Designing a nanobody against a bacterial single-stranded DNA-binding protein

How do you cover a greasy patch without stranding the polar groups beside it? This site on a bacterial single-stranded DNA-binding protein includes a helix where isoleucine and leucine sit among lysine, glutamate and glutamine, with methionine and tyrosine on nearby strands. A binder that displaces water here has to make up for the hydrogen bonds it breaks.

Target: MARSINKAIIIGNLTRDPEMRYTPDGQPVTSFGVATNRNWTSKDGEKKEEAEFHNLVAWGKLAEICSQLLRKGRRVYIEGRLQTKSWEGKDGVQRQRTEIVIEDMVALDPKDSGGEGPAVNQAPKEEEVPVIEVGEEKEADKVKAKASKEKHEEISEDEIPF

Starting nanobody: QVQLVESGGGMVQPGGSLRLSCAASGFTVSDAIMSWVRRAPGKGPEWVSTILGINGGISYADSVKGRFTISRDNAKNTLYLQMNSLKPEDTALYYCTALVIYLSGYGYSYKDYWGQGTQVTVSS

Here is the predicted structure of the unmutated complex.
Amino acid sequence: MARSINKAIIIGNLTRDPEMRYTPDGQPVTSFGVATNRNWTSKDGEKKEEAEFHNLVAWGKLAEICSQLLRKGRRVYIEGRLQTKSWEGKDGVQRQRTEIVIEDMVALDPKDSGGEGPAVNQAPKEEEVPVIEVGEEKEADKVKAKASKEKHEEISEDEIPF
Amino acid sequence: QVQLVESGGGMVQPGGSLRLSCAASGFTVSDAIMSWVRRAPGKGPEWVSTILGINGGISYADSVKGRFTISRDNAKNTLYLQMNSLKPEDTALYYCTALVIYLSGYGYSYKDYWGQGTQVTVSS
């Protein structure tokens, strides 16, 4: 019986195209980045904007689905769990990287996100729909597409407002 | 209805070549993730190769890299596996598979489809 909750939920835009590879055992794995934005007003009344960059990993069928459906700039809803990996680099240095291991993904609007998403077949009525209940958000994307095309989400430790 | 029909299997001597075909109907191969999977006698399924939908990204298992080539012909809606320099350990029942992604109003769903398989036997 679990005594903890490990859940990450984000909505953001892909910072790069998904990269898919197969492990030696043939298990697909896909990785990509997602940027989330935060705005606030500082003590001086100055408007501040910050992007947080997340490393995402999908396994198995979800890895293949993400690689097929997602492209740089596309807006995505993600549910997953945090996982921090540690390893020793070739130089002997211990390294750590925190990733969101994706459990559910919903592409929120792909049309102008760095190109067209992959064409997909029309759904038969018997398919299983992801559990995420996102309402119909048709045609909401046009304003958001411009904001998602930035590729300069660099890390910065900006002033933290209090 | 979705169908995958493999062909081109047979018996061949070591070092020989075969070309497998997988005729698809009920979906467009360029919209699906297409794979070859094989099952040798007494063993579980072994992934061989995958070609992604529209972007066409290709991956191979290490055991076949450099010898096998996956491809598709979108006009014929057909997936291929060219197998060169065949070895006895390539003996298996080869399956064509498709992961077909369907859009629904609120998201997506997917379904795996498998063909019946075509036998490849490599022996002296």

Every structure and outcome here is a computational prediction, and none comes from an assay. Numbering runs sequentially along each chain, not by an antibody scheme. Mutations are made to the working design, the best nanobody so far.

1. Q: Does Thr28Phe with Leu99His tend to improve or spoil binding? A: It is predicted to spoil it badly, so the starting design stays. Thr28 in CDR1 only grazes the target's Asn121, while Leu99 in CDR3 rests against its Glu64. The variant cannot be placed reliably on the target, and neither mutation can be singled out.

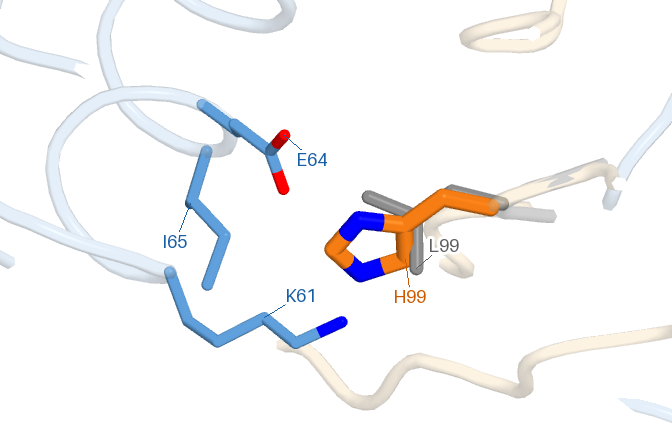
Leu99His near the target's Lys61, Glu64 and Ile65, with the old side chain gray, the new one orange and target residues blue. Here and below, any dashes link polar atoms that lie close in one sampled model; the text follows the consensus of the predictions, so the two can differ.

2. Q: Would Ile58Thr bind better or worse than the working design? A: Neither; predicted binding is about the same, and the mutation is not kept. The nanobody sits differently, but neither side chain at this CDR2 position makes a lasting target contact.

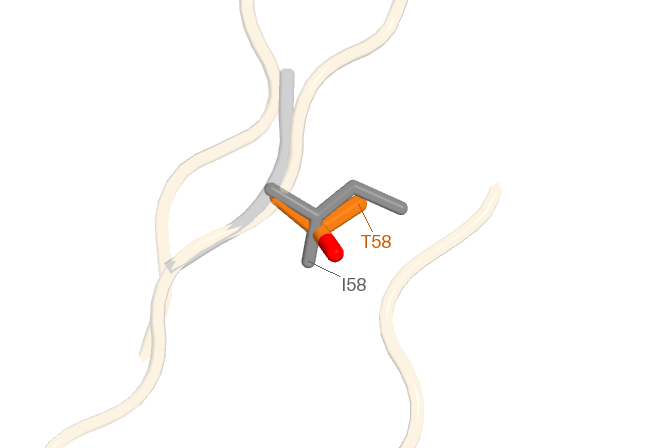
Ile58Thr, with no target residue close enough to draw.

3. Q: Suppose we order Tyr102Ser: should we expect better or worse binding? A: Worse; modelled binding drops. Tyr102 in CDR3 lies along the target's Asn121, Gln122 and Ala123. Serine probably offers too little surface to replace the ring, and no dependable binding geometry emerges.

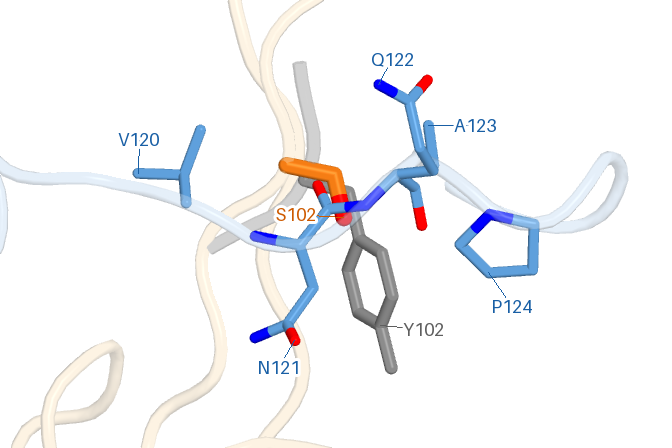
Tyr102Ser beside the target's Asn121, Gln122 and Ala123.

4. Q: Does Tyr102Thr with Tyr108Val bind more tightly or more loosely? A: Far more loosely, by prediction. Tyr108 in CDR3 nestles against the target's Ile65, Leu69 and Met105 and hydrogen-bonds to the Met105 backbone. Shrinking both tyrosines plausibly strips away much of the packing, though the variant's own contacts are uncertain.

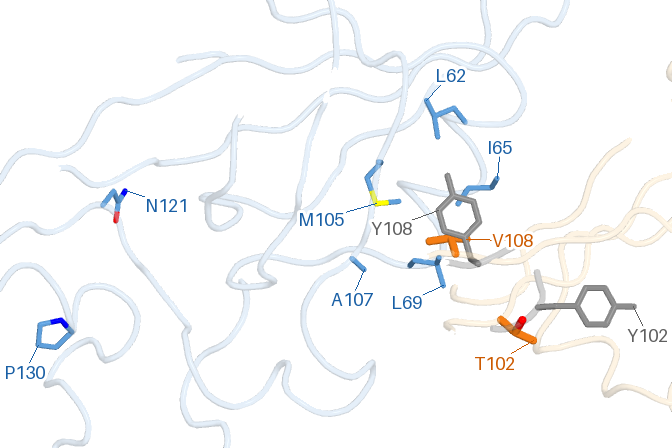
Tyr102Thr and Tyr108Val with the target's Ile65, Leu69, Met105 and Asn121.

5. Q: Is binding preserved, improved or reduced after Tyr108Phe and Tyr110Thr? A: Greatly reduced in the model, with no trustworthy placement. The first mutation removes the hydroxyl that bonds to the target's Met105, and the second removes a CDR3 ring lying against its Lys61 and Ile65. Either loss, or both, could be responsible.

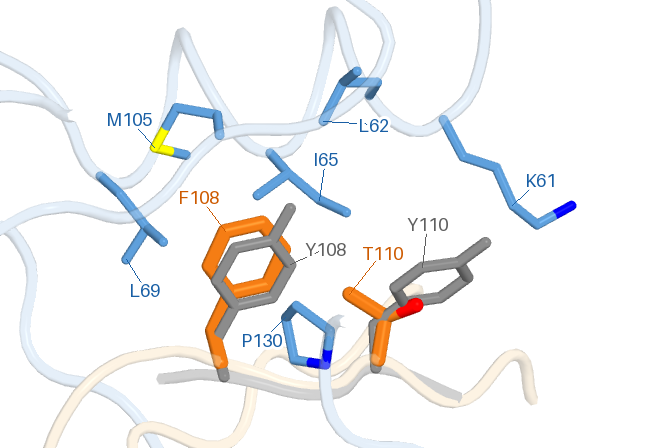
Tyr108Phe and Tyr110Thr with the target's Lys61, Ile65, Leu69 and Met105.

6. Q: Does Tyr110Glu tend to help or harm binding? A: It is predicted to harm it. Glutamate could in principle pair with the target's Lys61, but no convincing complex forms. A carboxylate is probably a poor substitute for a ring covering both that lysine and the nonpolar Ile65.

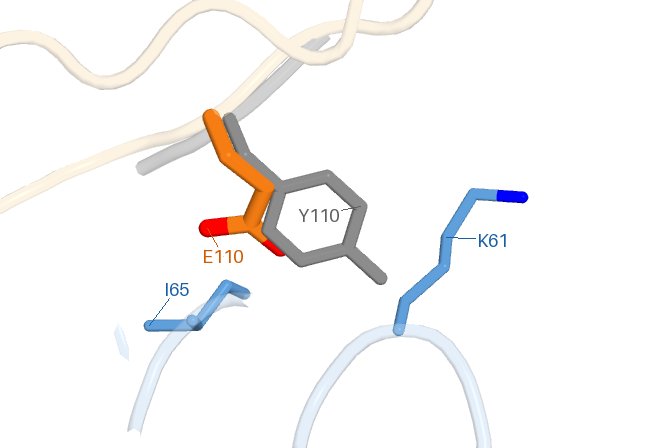
Tyr110Glu beside the target's Lys61 and Ile65.

7. Q: Would Tyr102Arg with Tyr106Leu bind better or worse? A: Worse than the working design, the model says, and its position is unresolved. Tyr106 in CDR3 only brushes the target's Val106, so the better-packed Tyr102 is the likelier loss, though the pair cannot establish that.

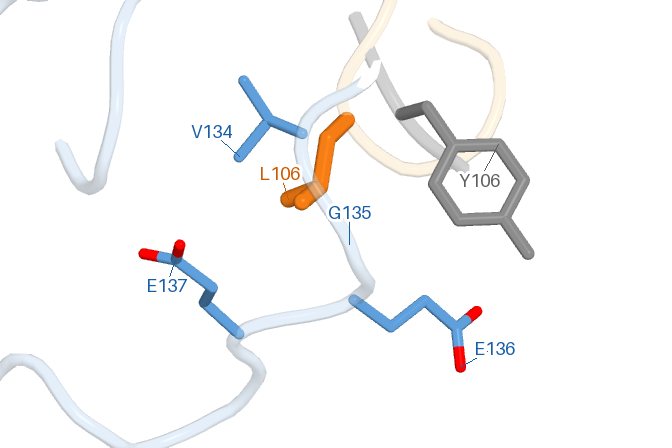
Tyr106Leu with the target's Val134, Gly135, Glu136 and Glu137.

8. Q: If we order Tyr108Val alone, does binding rise or drop? A: Predicted binding drops sharply, again without a reliable placement. Valine is hydrophobic, but probably too short to span the target's Ile65, Leu69 and Met105, and it lacks the hydroxyl. This mutation could by itself account for the large loss in variant 4.

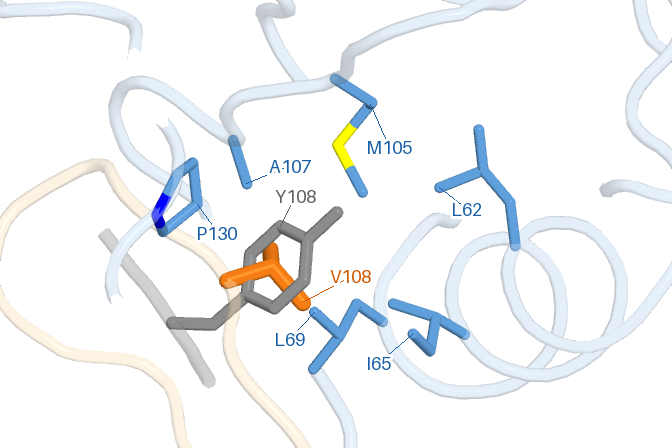
Tyr108Val among the target's Leu62, Ile65, Leu69 and Met105.

9. Q: Does Ile54Asn with Gly57Lys bind more tightly or more loosely? A: More tightly in the prediction, and both CDR2 mutations enter the working design. The nanobody adopts a different pose. Where Ile54 leans on the target's Pro118 and Ala119, Asn54 packs against its Gln68, with hydrogen bonds involving each residue's backbone. Lys57 bonds to the target's Met20 backbone, where glycine has no steady contact. Either mutation may contribute.

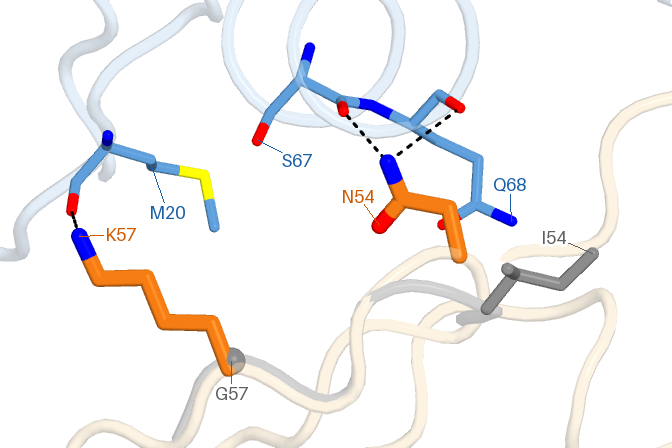
Ile54Asn and Gly57Lys with the target's Met20, Ser67 and Gln68.

10. Q: Is binding preserved, improved or reduced following Gly53Thr? A: Reduced, as computed. The backbone of Gly53 in CDR2 hydrogen-bonds to the target's Gln68, which threonine hardly reaches. The nanobody shifts, and its Asn54 and Leu103 lose their packing against the target's Gln68 and Leu69, respectively. This loop may need glycine's small size or flexibility.

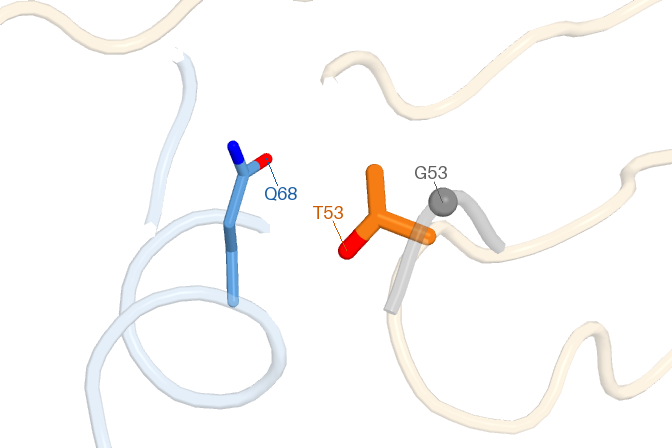
Gly53Thr beside the target's Gln68.

11. Q: Does Asn54Phe with Tyr108Phe improve or spoil binding? A: It severely spoils predicted binding. Phe54 keeps its backbone bond to the target's Gln68 but trades asparagine's other contacts there for packing on Arg71. Phe108 retains tyrosine's packing partners, while the shifted nanobody's Tyr106 loses its hold on the target's Leu108. The contacts point toward position 54 without clearing position 108.

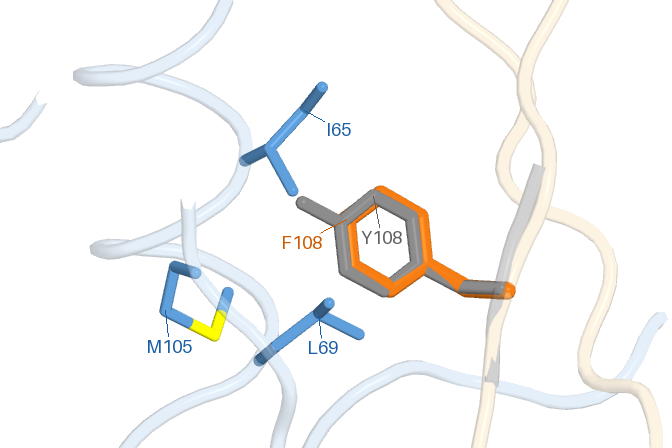
Tyr108Phe against the target's Ile65, Leu69 and Met105.

12. Q: Would Ile33Lys bind better or worse than the working design? A: Far worse, by prediction, with no credible docking arrangement. Ile33 in CDR1 sits against the target's Glu64 and Gln68. Although both are polar, their side chains have nonpolar stems, and burying a lysine there may cost more than a salt bridge could repay.

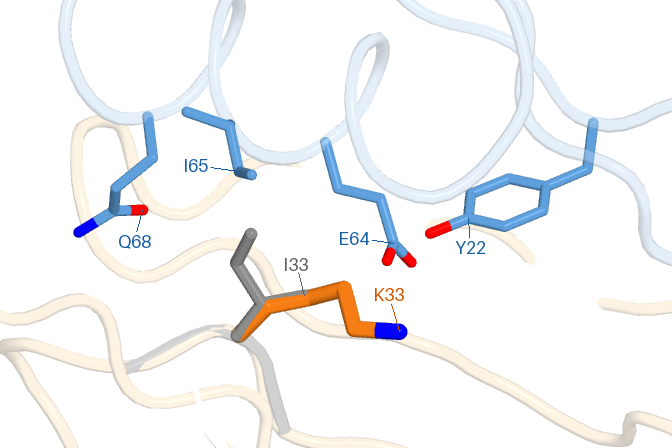
Ile33Lys with the target's Tyr22, Glu64, Ile65 and Gln68.

13. Q: Before ordering Asp31Pro with Asp112Phe, should we expect better or worse? A: Worse; computed binding falls. In CDR1, Pro31 turns a glancing contact with the target's Gln68 into a backbone hydrogen bond and packs against Ala119 and Val120. The shifted nanobody also gains contacts with the target's Asn121 but loses packing on Leu108. In CDR3, Phe112 touches the target's Lys61 without aspartate's salt bridge, a loss that may outweigh the gains.

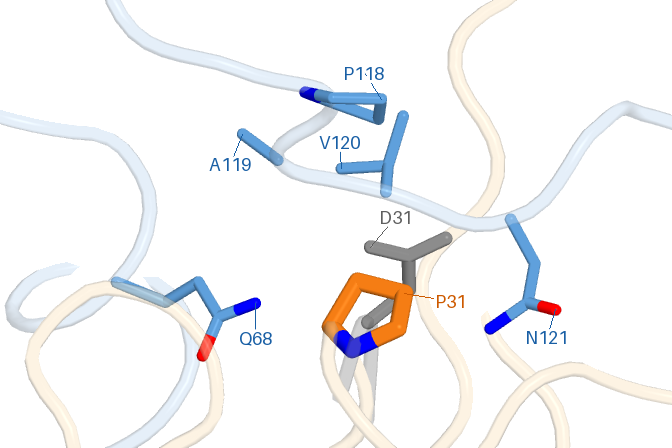
Asp31Pro with the target's Gln68, Ala119, Val120 and Asn121.

14. Q: Does Leu52Val bind more tightly or more loosely? A: More tightly in the model, so it joins the working design. The pose shifts, and this CDR2 residue moves from packing on the target's Met20 to its Gln68. The shorter side chain may let the loop settle more comfortably against the helix.

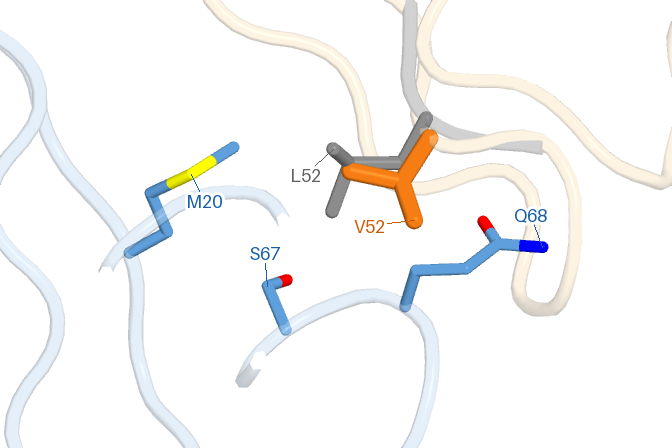
Leu52Val with the target's Met20, Ser67 and Gln68.

15. Q: Does Thr50Phe preserve, improve or reduce binding? A: It reduces predicted binding. Thr50 in CDR2 both touches and hydrogen-bonds to the target's Tyr22. Phenylalanine spreads across Met20, Arg21 and Tyr22 but cannot make that bond. Other contacts come and go, including the loss of framework Trp47's packing on the target's Gly26. Extra bulk seems a poor exchange for the hydroxyl.

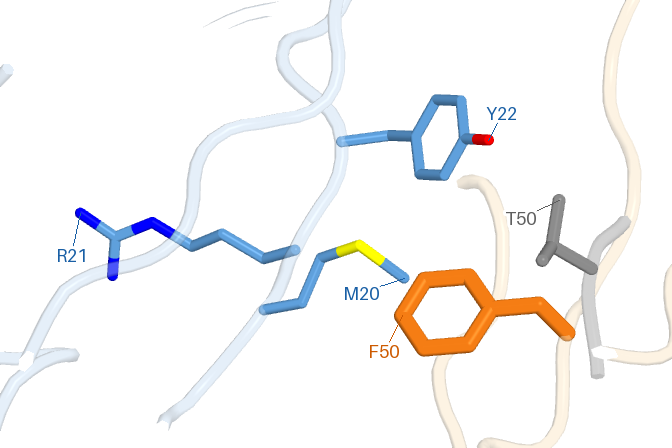
Thr50Phe beside the target's Met20, Arg21 and Tyr22.

16. Q: Does Ile101Pro with Asp112Thr tend to improve or spoil binding? A: It is expected to spoil it badly, leaving no reliable pose. Ile101 in CDR3 fits against the target's Ile65, Gln68 and Leu69, and Asp112 pairs with its Lys61. Proline may distort the loop while threonine removes the charge, but their effects cannot be separated.

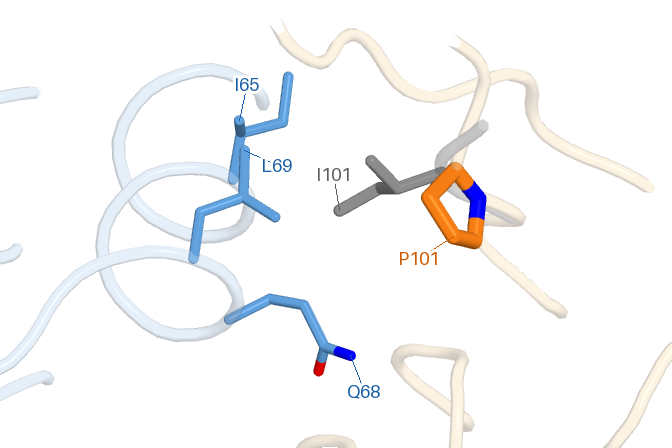
Ile101Pro with the target's Ile65, Gln68 and Leu69.

17. Q: Would Ala32Leu with Tyr106Ile bind better or worse? A: Worse, according to the model. Ile106 packs against the target's Val106, which tyrosine only skims, and CDR1 position 32 stays marginal. However, the nanobody shifts, and its Ser30, Val52 and Asn54 each lose a contact with the target's Gln68. A new backbone bond from the nanobody's Asp31 apparently fails to compensate.

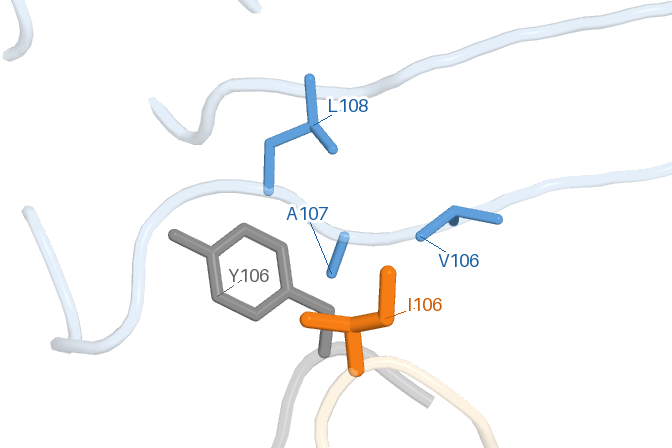
Tyr106Ile beside the target's Val106, Ala107 and Leu108.

18. Q: If we order Ser30Arg with Ile58Thr, do we get better or worse binding? A: Better; predicted binding improves, and both mutations are kept. Arg30 in CDR1 makes the same backbone bond to the target's Gln68 as serine, and Thr58 has no steady contact. The pose shifts, and the nanobody's Val52 stops packing on Gln68. These contacts do not explain the gain. Variant 2 hints that Arg30 matters more, but it tests Ile58Thr in a different background.

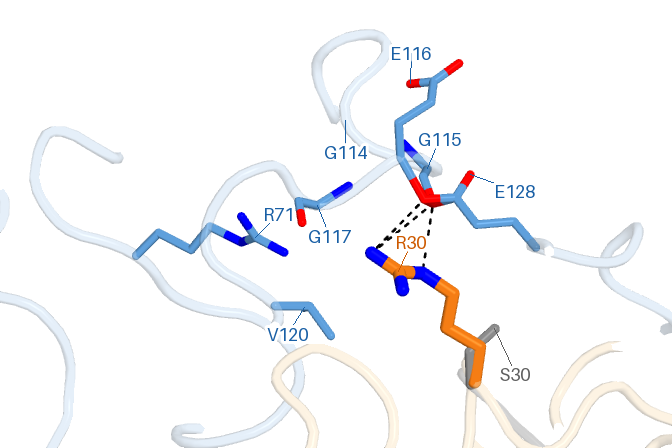
Ser30Arg with the target's Arg71, Glu116, Val120 and Glu128.

The best design carries Ser30Arg, Leu52Val, Ile54Asn, Gly57Lys and Ile58Thr. It is predicted to bind far better than the start, with moderate confidence in its interface.

Final nanobody: QVQLVESGGGMVQPGGSLRLSCAASGFTVRDAIMSWVRRAPGKGPEWVSTIVGNNGKTSYADSVKGRFTISRDNAKNTLYLQMNSLKPEDTALYYCTALVIYLSGYGYSYKDYWGQGTQVTVSS

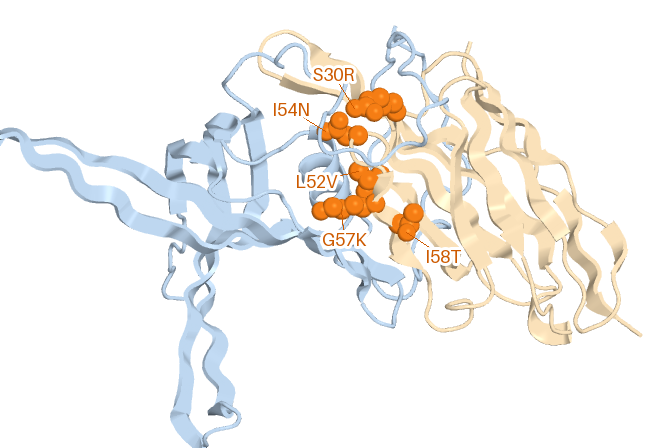
The final complex, with the target pale blue, the nanobody pale orange and side chains that differ from the start as orange spheres.

What does this target want? The predictions favor large nonpolar and aromatic CDR3 side chains over its helix: Ile101 and Tyr108 on the target's Ile65 and Leu69, and Tyr110 across its Lys61 and Ile65. They also favor keeping Tyr102, and probably Asp112 for its salt bridge to the target's Lys61.

Around the target's Gln68, they favor hydrogen bonds and a compact CDR2, with the nanobody's Val52, Gly53 and Asn54 joined by the backbone of Arg30. Nonpolar Ile33 suits the spot against the target's Glu64. Its Tyr22 is best served by the small hydroxyl-bearing Thr50, flanked by the nanobody's Trp47 and Ser59.

The predictions argue against shrinking the CDR3 tyrosines at 102, 108 and 110, putting lysine at 33 or glutamate at 110, and adding bulk at 50 or 53. They also discourage trading an established hydrogen bond or salt bridge for extra packing.